Mutating a minibinder against a JAB domain-containing protein

The starting design was an 86-residue helical minibinder that lay with its first helix against the target, a JAB domain-containing protein from Pseudomonadota. All structures and binding changes described here are computational predictions, not experimental observations.

Target sequence (possibly one domain of the protein): MIVLCNVNAIDTTLAHLREAGSRNCEGIVLWLGRRTPSAIHVEAVYRPAHVAREDMFHIPPASMTALQAELRQRRLMVAAQVHSHPLEAFHSRADDQWAIIRHEGALSLVIPYFASQTTTGTFLKDAKVYQFSANAKWTEVPSKEVSSSWLQIK

Starting design: NLFEKFADLLGAVNFQYIAKYGEEKSDKVDEMEELLEKLRKKLSKKELKEVYKKIKKDLIEGAEKETAEEQMEKVLKELKEVAKKN

The predicted pose of the binder on its target:
């Protein structure tokens, strides 16, 4: 099912990732959305409270509880996680292991260079997109399939 | 304490289910919460600790080969079996 994300959500995402990058840290946000028969519509960009470490993100139990309450209260689901890397975009073994979301069909996006060179106009080109398969593996979405089948900026 | 640790463990499984479906399909989350409370009332502290250890071990062993949905179903099945015996 295709994920539809508006320009404001992209701008907010990049602002969060660049803020973390200004501190030489990887950033992460979640795209919260609603399912319709034809698409998942991103309605919020959510930054979970977390402890950033040199080698991983750690989301304490209280932060996970708060996120779960947010999802239930607002009747939202998690369409994607979006995080940044200091250099090139790829899904590392650590990213696979410490992903916040692990449901079939979830998207994980990685933005290179702390999002410092990515704009709303280059977002789909710069991002590496992965989806979580029924085999419990993160699978790269081929770049030419992203905008046709997986993710559109409206 | 043990009950809080158990609730946190099950909360992680519940989160992944809610992350996929939102509130729309929350019945399995509600069932899991009800089963945990039932076991809290029926089991001794020692018995509850043994159930916690088994479920934690099973979740760790399945972590890299099971989806969130598969882990939810497995935990519900295990909790139901314990509740049925007691």
């Amino acid at each position: 099912m295709i994920v539809l994300c508006n320009v404001n959500a992209i701008d907010t995402t990049l602002a969060h990732l660049r803020e973390a990058g200004s501190r030489n840290c990887e950033g992460i946000v979640l795209w919260l959305g609603r399912r319709t028969p034809s698409a998942i519509h991103v309605e919020a960009v959510y930054r979970p409270a977390h402890v950033a470490r040199e080698d991983m993100f750690h989301i304490p139990p209280a932060s996970m509880t708060a996120l779960q309450a947010e999802l239930r209260q607002r009747r939202l689901m998690v369409a994607a996680q979006v995080h940044s890397h200091p250099l090139e975009a790829f899904h590392s073994r650590a990213d696979d292991q410490w992903a916040i979301i692990r449901h079939e069909g979830a998207l994980s996006l990685v933005i290179p260079y702390f999002a410092s060179q990515t704009t709303t106009g280059t977002f789909l080109k710069d991002a590496k997109v992965y989806q979580f398969s029924a085999n419990a593996k993160w699978t790269e979405v081929p770049s030419k399939e992203v905008s046709s089948s997986w993710l559109q900026i409206k | 304490n043990l009950f809080e640790k158990f609730a946190d463990l099950l909360g992680a499984v519940n989160f992944q289910y809610i992350a996929k479906y939102g509130e729309e399909k929350s019945d399995k989350v509600d069932e899991m919460e009800e089963l945990l409370e039932k076991l809290r009332k029926k089991l001794s502290k020692k018995e509850l600790k043994e159930v916690y250890k088994k479920i934690k071990k099973d979740l760790i062993e399945g972590a890299e080969k099971e989806t969130a949905e598969e882990q939810m179903e497995k935990v519900l099945k295990e909790l139901k079996e314990v509740a049925k015996k007691n």

On that helix, Phe15 sat among hydrophobic target side chains, while Gln16, Ala19 and Lys20 made hydrogen bonds. Farther along, Glu23 and Asp30 formed salt bridges with the target's Arg72, and the region around the binder's third and fourth helices met the target near Arg102 and His103. Each variant was built on the best design so far, called the working design.

The first variant combined Glu66Trp and Ala68Glu. Glu66, in a loop, grazed the target's Arg102 and Ala136, and Ala68, on the fourth helix, rested against its His103. If both mutations were made, binding would probably be compromised. Trp66 found no steady partner. Glu68 still met His103, but contacts from binder residues 23, 63 and 67 disappeared, suggesting a disturbance beyond the mutated sites.

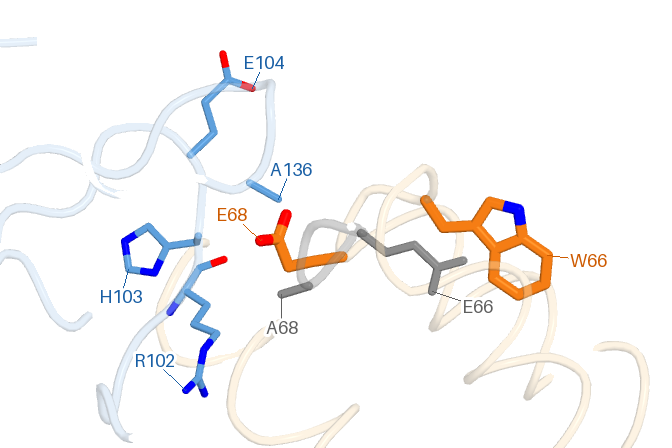
Ala68Glu and Glu66Trp near the target's Arg102, His103, Glu104 and Ala136, with old side chains gray, new ones orange and target residues blue. Here and below, any dashes link polar atoms that lie close in one sampled model; only those that persist from model to model count as bonds in the text.

Ala63Thr altered a third-helix residue whose backbone hydrogen-bonded to the target's Arg102. Predicted binding paralleled that of the working design, which was retained. Thr63 had no steady target contact, so the bond apparently mattered little.

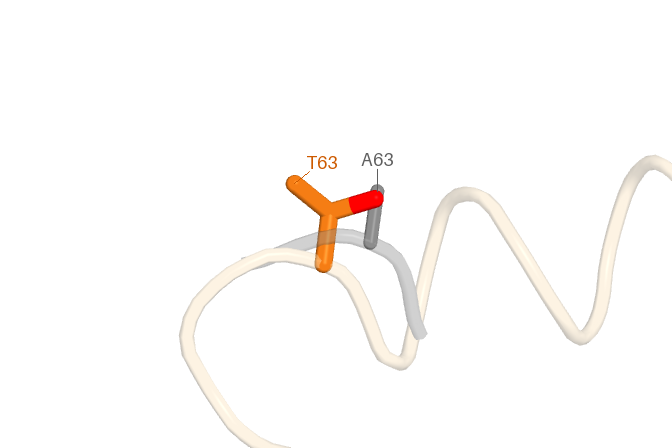
Ala63Thr, with no target residue close enough to draw.

Asp8Trp and Ala19Trp both lay on the first helix. Asp8 brushed the target's Pro61, while Ala19 nestled against its Val78, backbone bonded to backbone. The predicted effect on binding was strongly unfavorable. No reliable bound arrangement emerged. Tryptophan may be too bulky where two backbones approach so closely, though Asp8Trp could share the blame.

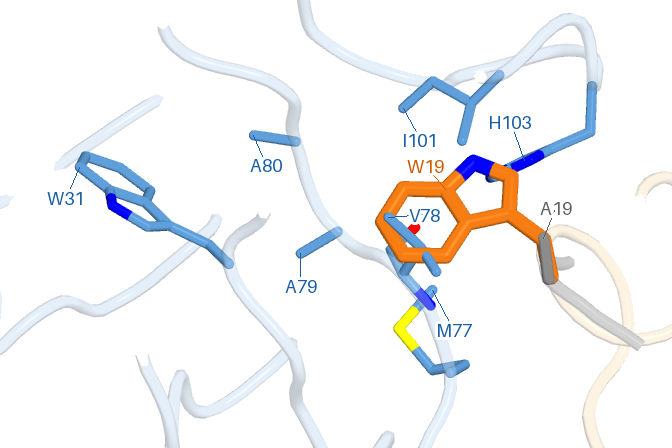
Ala19Trp, overlaid on the earlier design's pose, near the target's Trp31, Val78, Ile101 and His103.

Lys20Thr shortened a first-helix residue that leaned on the target's His103 and bonded to its Arg35 through the binder backbone. In terms of predicted binding, this made the binder far inferior to the working design. The complex could not be placed with confidence. Threonine, short and branched near the backbone, may both miss His103 and unsettle the helix.

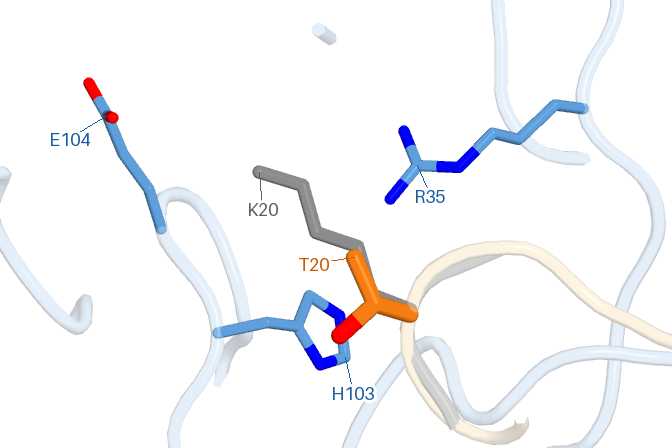
Lys20Thr beside the target's Arg35, His103 and Glu104.

Lys20Glu came with Glu23Asn and Glu66Arg. Besides the contacts of Lys20 and Glu66, this involved loop residue Glu23, which lay against the target's Arg72 and Arg75. The combination was likely detrimental to binding. Glu20 preserved the lysine's contacts, and Arg66 only skimmed the target. Neutral Asn23 still touched Arg72 but gave up the salt bridge, one plausible cost.

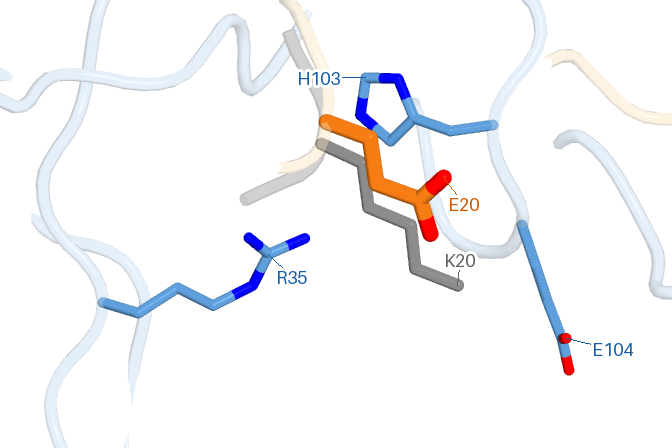
Lys20Glu beside the target's Arg35, His103 and Glu104.

Ala19Met was paired with Glu64Arg. Ala19 adjoined the target's Val78, and loop residue Glu64 lightly touched its Gln97, Arg102, Ala136 and Lys137. With these mutations, binding would probably be weakened. The binder's position became uncertain. Methionine may have crowded the site, or Arg64 may have been repelled by the positive target residues nearby.

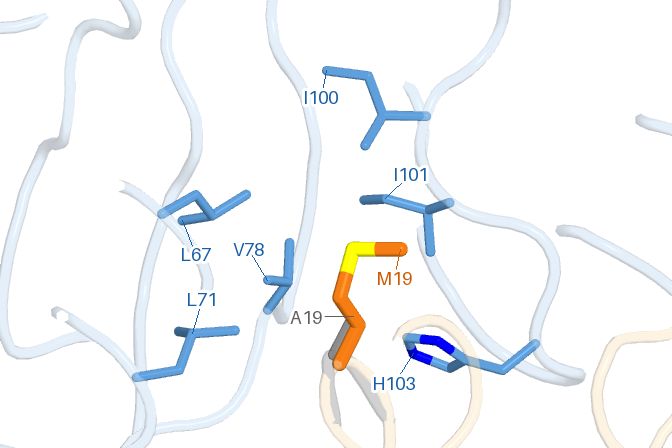
Ala19Met among the target's Leu67, Leu71, Val78, Ile100, Ile101 and His103.

Lys20Arg, made alone, conserved the positive charge next to the target's Arg35 and His103. This variant was predicted to underperform the working design in binding. Arg20 kept the old contacts and added a salt bridge to the target's Glu104, but brought its charge close to Arg35. Repulsion may have offset the new attraction in this setting.

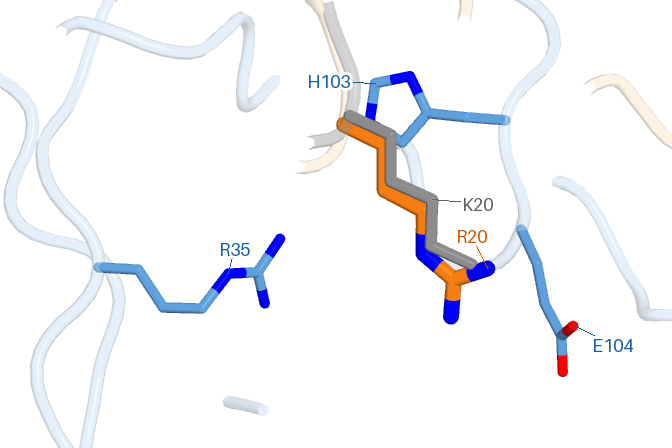
Lys20Arg beside the target's Arg35, His103 and Glu104.

Phe15Tyr and Glu23Thr changed two kinds of contact: Phe15 packed against the target's Met64, Leu67, Ile100 and Ile101, while Glu23 paired with its Arg72. The computed effect on binding was highly unfavorable. No dependable pose was found. Burying a hydroxyl among nonpolar groups is costly, and threonine cannot form a salt bridge, so either mutation could have been responsible.

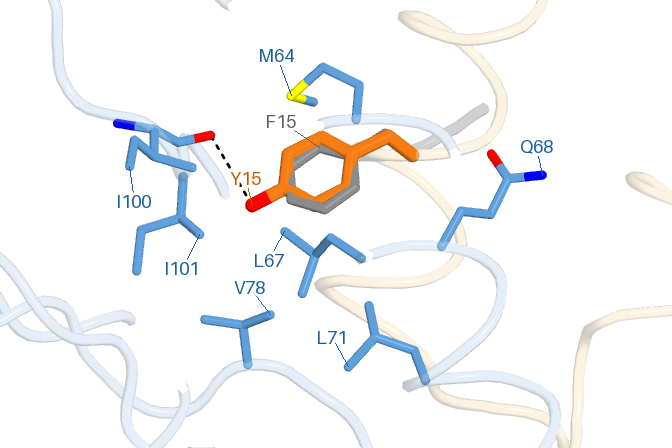
Phe15Tyr among the target's Met64, Leu67, Leu71, Ile100 and Ile101.

Asn14Tyr enlarged a first-helix residue that just reached the target's Gln68, and Asp30Glu lengthened the second-helix partner of its Arg72. For binding, the pair presumably left the binder inferior to the working design. With the docking uncertain, no new contacts could explain why.

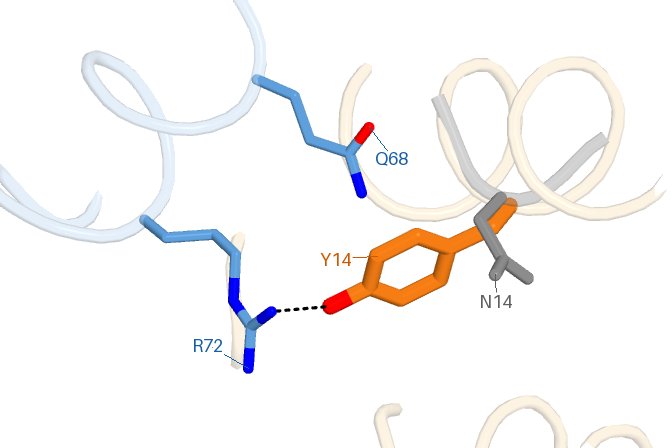
Asn14Tyr near the target's Gln68 and Arg72.

Glu64Met removed a charge from the loop that skirted the target's Gln97 and Arg102. It was likely neutral for binding, and was not carried forward. Met64 of the binder settled against the target's Asp96 and Gln97, polar neighbors that presumably offered little reward for a hydrophobic side chain.

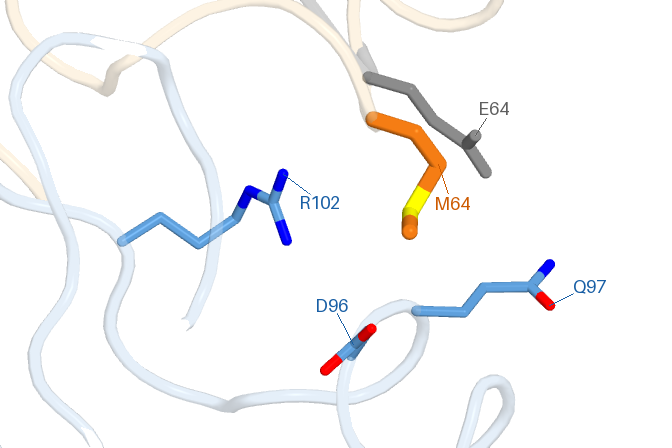
Glu64Met near the target's Asp96, Gln97 and Arg102.

Glu23Lys reversed the charge facing the target's Arg72 and Arg75, while Lys65Arg changed a loop residue in faint contact with its Ala136. If these were introduced, binding would probably suffer. Arg65 remained peripheral, and Lys23 lost steady contact altogether, as might be expected of a positive group facing arginines.

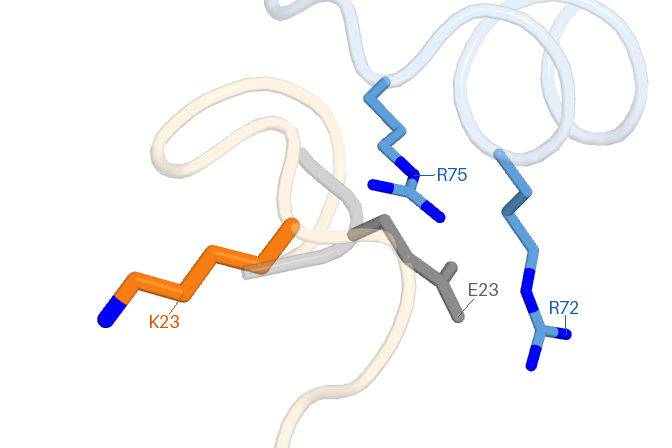
Glu23Lys opposite the target's Arg72 and Arg75.

Gly22Ala and Val29Leu added bulk at glancing contacts, loop residue Gly22 by the target's Leu76 and Met77, and second-helix Val29 by its Gln68 and Arg72. Modelled binding fell short of the working design's. Ala22 packed on Leu76 and Met77, Leu29 stayed marginal, and the binder's Asp27 replaced Asp30 as a partner of Arg72. Losing glycine's flexibility may have strained the loop, but the contacts do not settle it.

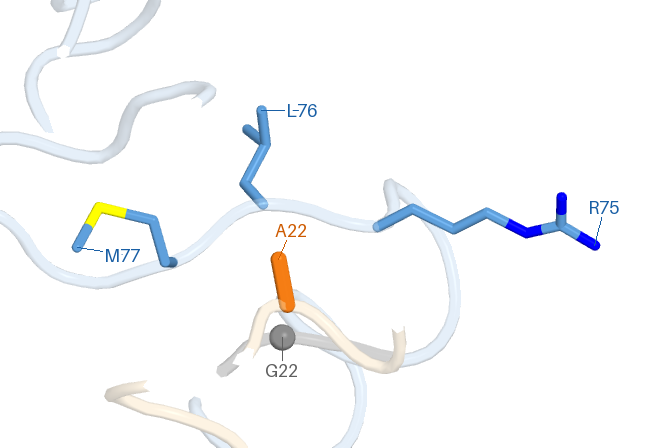
Gly22Ala beside the target's Arg75, Leu76 and Met77.

Glu23Asp shortened the acid paired with the target's Arg72, and Ala68Val enlarged the residue against its His103. The predicted effect on binding was favorable, and this became the working design. Asp23 now formed its salt bridge with the target's Arg75, and Val68 stayed on His103. The binder's Glu69 no longer sat close to the like-charged target Glu104, although contacts from Ala63 and Thr67 were lost. Better charge pairing or fuller packing could explain the gain; neither mutation was tested alone.

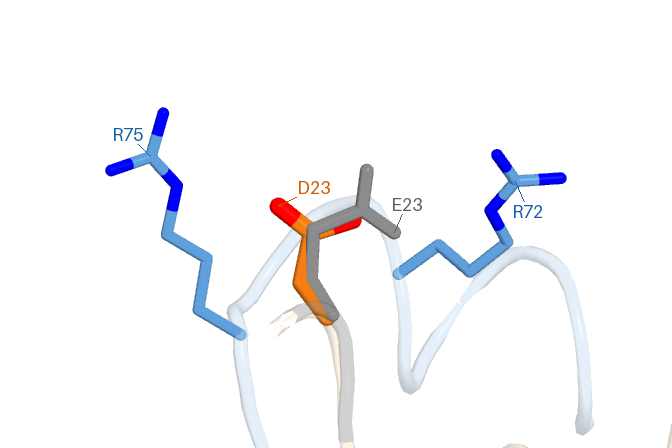
Glu23Asp opposite the target's Arg72 and Arg75.

Phe15Leu was then combined with Lys20Arg, changing the ring in the target's hydrophobic patch and the lysine on its His103. In binding terms, the result was presumably inferior to the new working design. Arg20 kept the lysine's contacts. Leu15 touched the target's Met64, Leu67 and Gln68 but no longer Ile100 or Ile101, suggesting that it was too small to span the patch, though Arg20 may also have contributed.

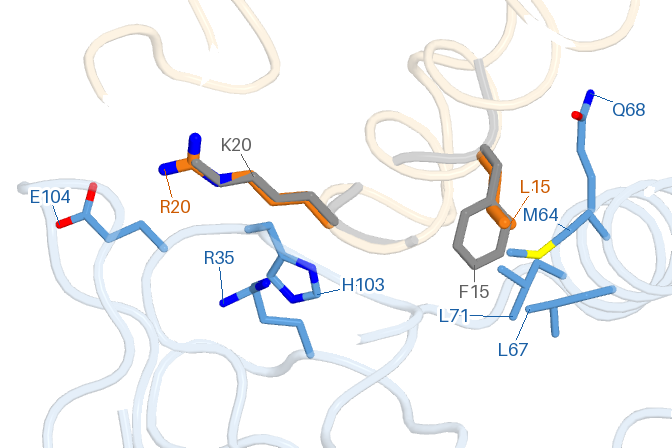
Phe15Leu and Lys20Arg with the target's Arg35, Met64, Leu67, Gln68 and His103.

Lys20Arg was next made by itself in this background, where the lysine still met the target's Arg35 and His103. It was likely detrimental to binding relative to the working design. Arg20 again bridged to the target's Glu104 while crowding the charge of Arg35, and the binder's Asp23 lost its salt bridge with Arg75, which may have added to the cost.

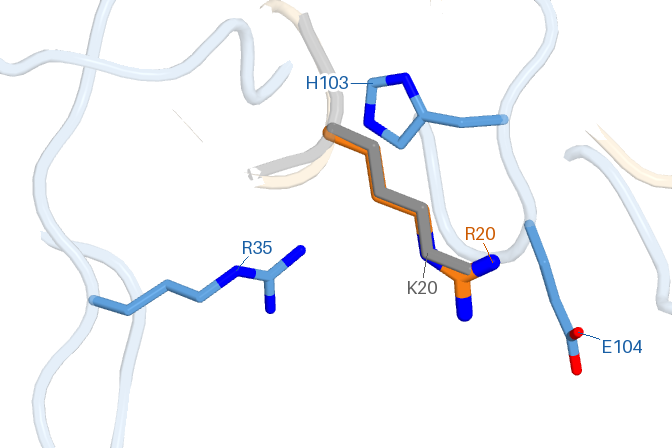
Lys20Arg beside the target's Arg35, His103 and Glu104.

Another variant joined Lys20Arg with Asp8Glu and Ser26Asp. Lys20 lay on the target's His103, Asp8 now rested on its Pro61, and loop residue Ser26 grazed its Arg72. If all three were made, binding would probably be improved, so this became the working design. Neither Glu8 nor Asp26 held a steady contact, and Arg20 remained on His103 and near Arg35. The binder's loop, however, rearranged: Gly22 made a backbone hydrogen bond with the target's Leu76, and Asp23 left Arg75 for Arg34 and Arg35. Its negative charge there may have made Arg20 easier to accommodate. Since Lys20Arg alone was unfavorable, the gain apparently needed at least one of its companions.

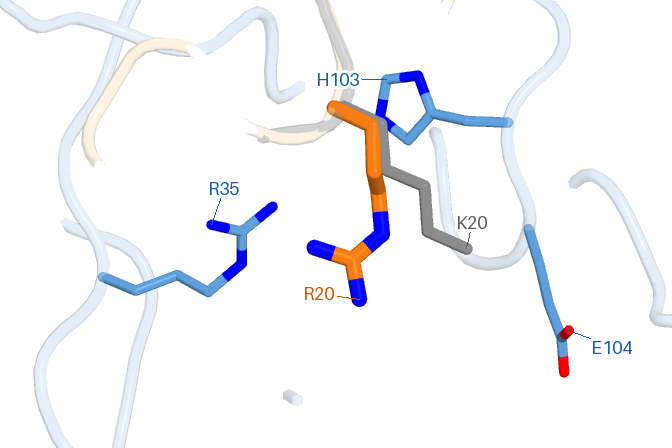
Lys20Arg beside the target's Arg35, His103 and Glu104.

Ile18Val, Ala19Met and Asp23Tyr were tried together. Ile18, on the first helix, lay against the target's Gln68, Leu71 and Arg72, and Ala19 against Val78. Asp23 now had a salt bridge to the target's Arg35 and hydrogen bonds to the backbone of Arg35 and Leu76. Predicted binding fell far below the working design's. No trustworthy pose remained. Removing the acid and enlarging residue 19 were both plausible causes, and the smaller Val18 could not be cleared.

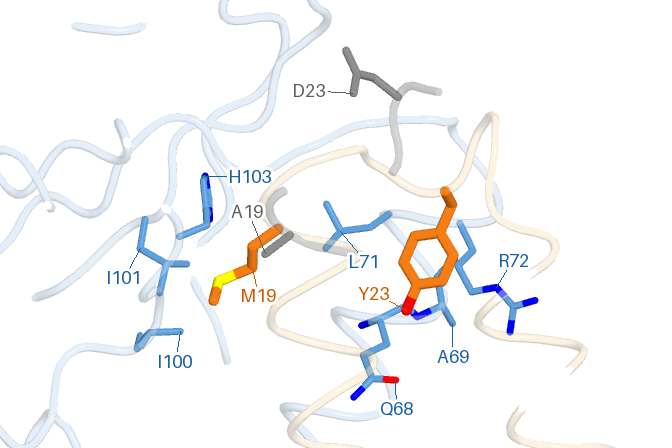
Asp23Tyr and Ala19Met, overlaid on the earlier design's pose, with the target's Gln68, Leu71, Arg72, Ile100, Ile101 and His103.

Gln16Tyr replaced a first-helix side chain that hydrogen-bonded to the backbone of the target's Ile100 and Arg102 and packed against Ile101 and Arg102. The computed effect on binding was severely unfavorable. Tyr16 retained only the packing on Arg102. A rigid ring evidently could not stand in for an amide fitted to the backbone of this target loop.

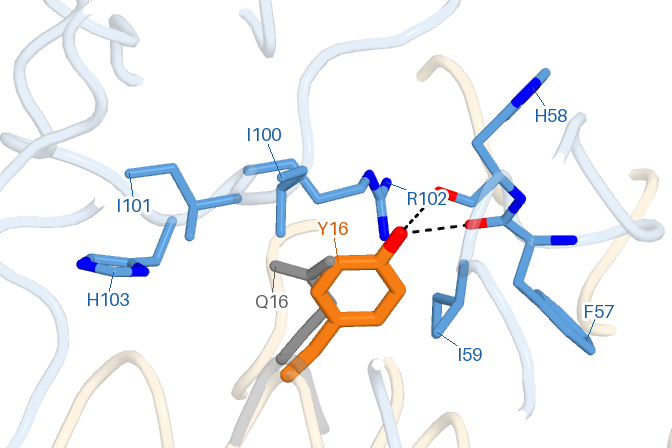
Gln16Tyr by the target's Phe57, Ile100, Ile101, Arg102 and His103.

Ile18Leu reshaped the side chain lying on the target's helix at Gln68, Leu71 and Arg72. For binding, it presumably made the binder superior to the working design, and it was kept. Leu18 touched Gln68 and Arg72 but not Leu71, and the binder's Glu24 came to rest against the target's Arg35. Leucine suits helices better than isoleucine and may have let this segment seat more comfortably; its own contacts do not explain the gain.

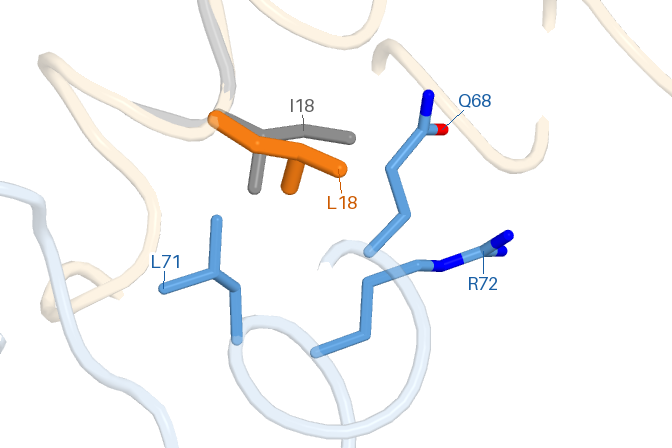
Ile18Leu against the target's Gln68, Leu71 and Arg72.

That variant was the best overall. Carrying Asp8Glu, Ile18Leu, Lys20Arg, Glu23Asp, Ser26Asp and Ala68Val, it had a confidently modelled interface and was predicted to bind far better than the starting design.

Final design: NLFEKFAELLGAVNFQYLARYGDEKDDKVDEMEELLEKLRKKLSKKELKEVYKKIKKDLIEGAEKETVEEQMEKVLKELKEVAKKN

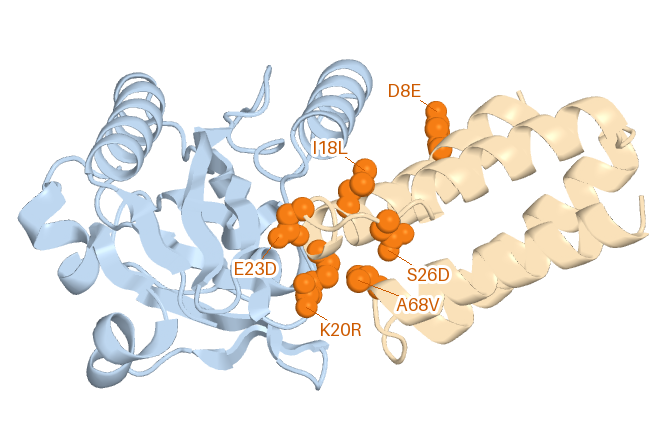
The final complex, with the target pale blue, the binder pale orange and side chains that differ from the start as orange spheres.

Against this target, the predictions favor an interface carried by the binder's first helix and the following loop. They favor phenylalanine at 15 to span the hydrophobic patch from the target's Met64 to Ile101, glutamine at 16 to bond to its backbone, leucine at 18, and a small alanine at 19 beside its Val78. Position 20 appears to need a long side chain on the target's His103, with arginine favored only alongside Asp8Glu and Ser26Asp. Valine at 68 also rests on His103.

The predictions further favor a flexible, acidic stretch facing the target's arginines: the binder's Gly22 bonded to the target's Leu76, Asp23 and Glu24 paired with Arg35, and Asp30 and Glu33 paired with Arg72. Binder positions 63 and 64 offered no gain. The clearest things to avoid are tyrosine at 16 and threonine at 20. On evidence from combined mutations, the predictions also disfavor replacing Phe15, adding bulk at 19 and removing the negative charge at 23.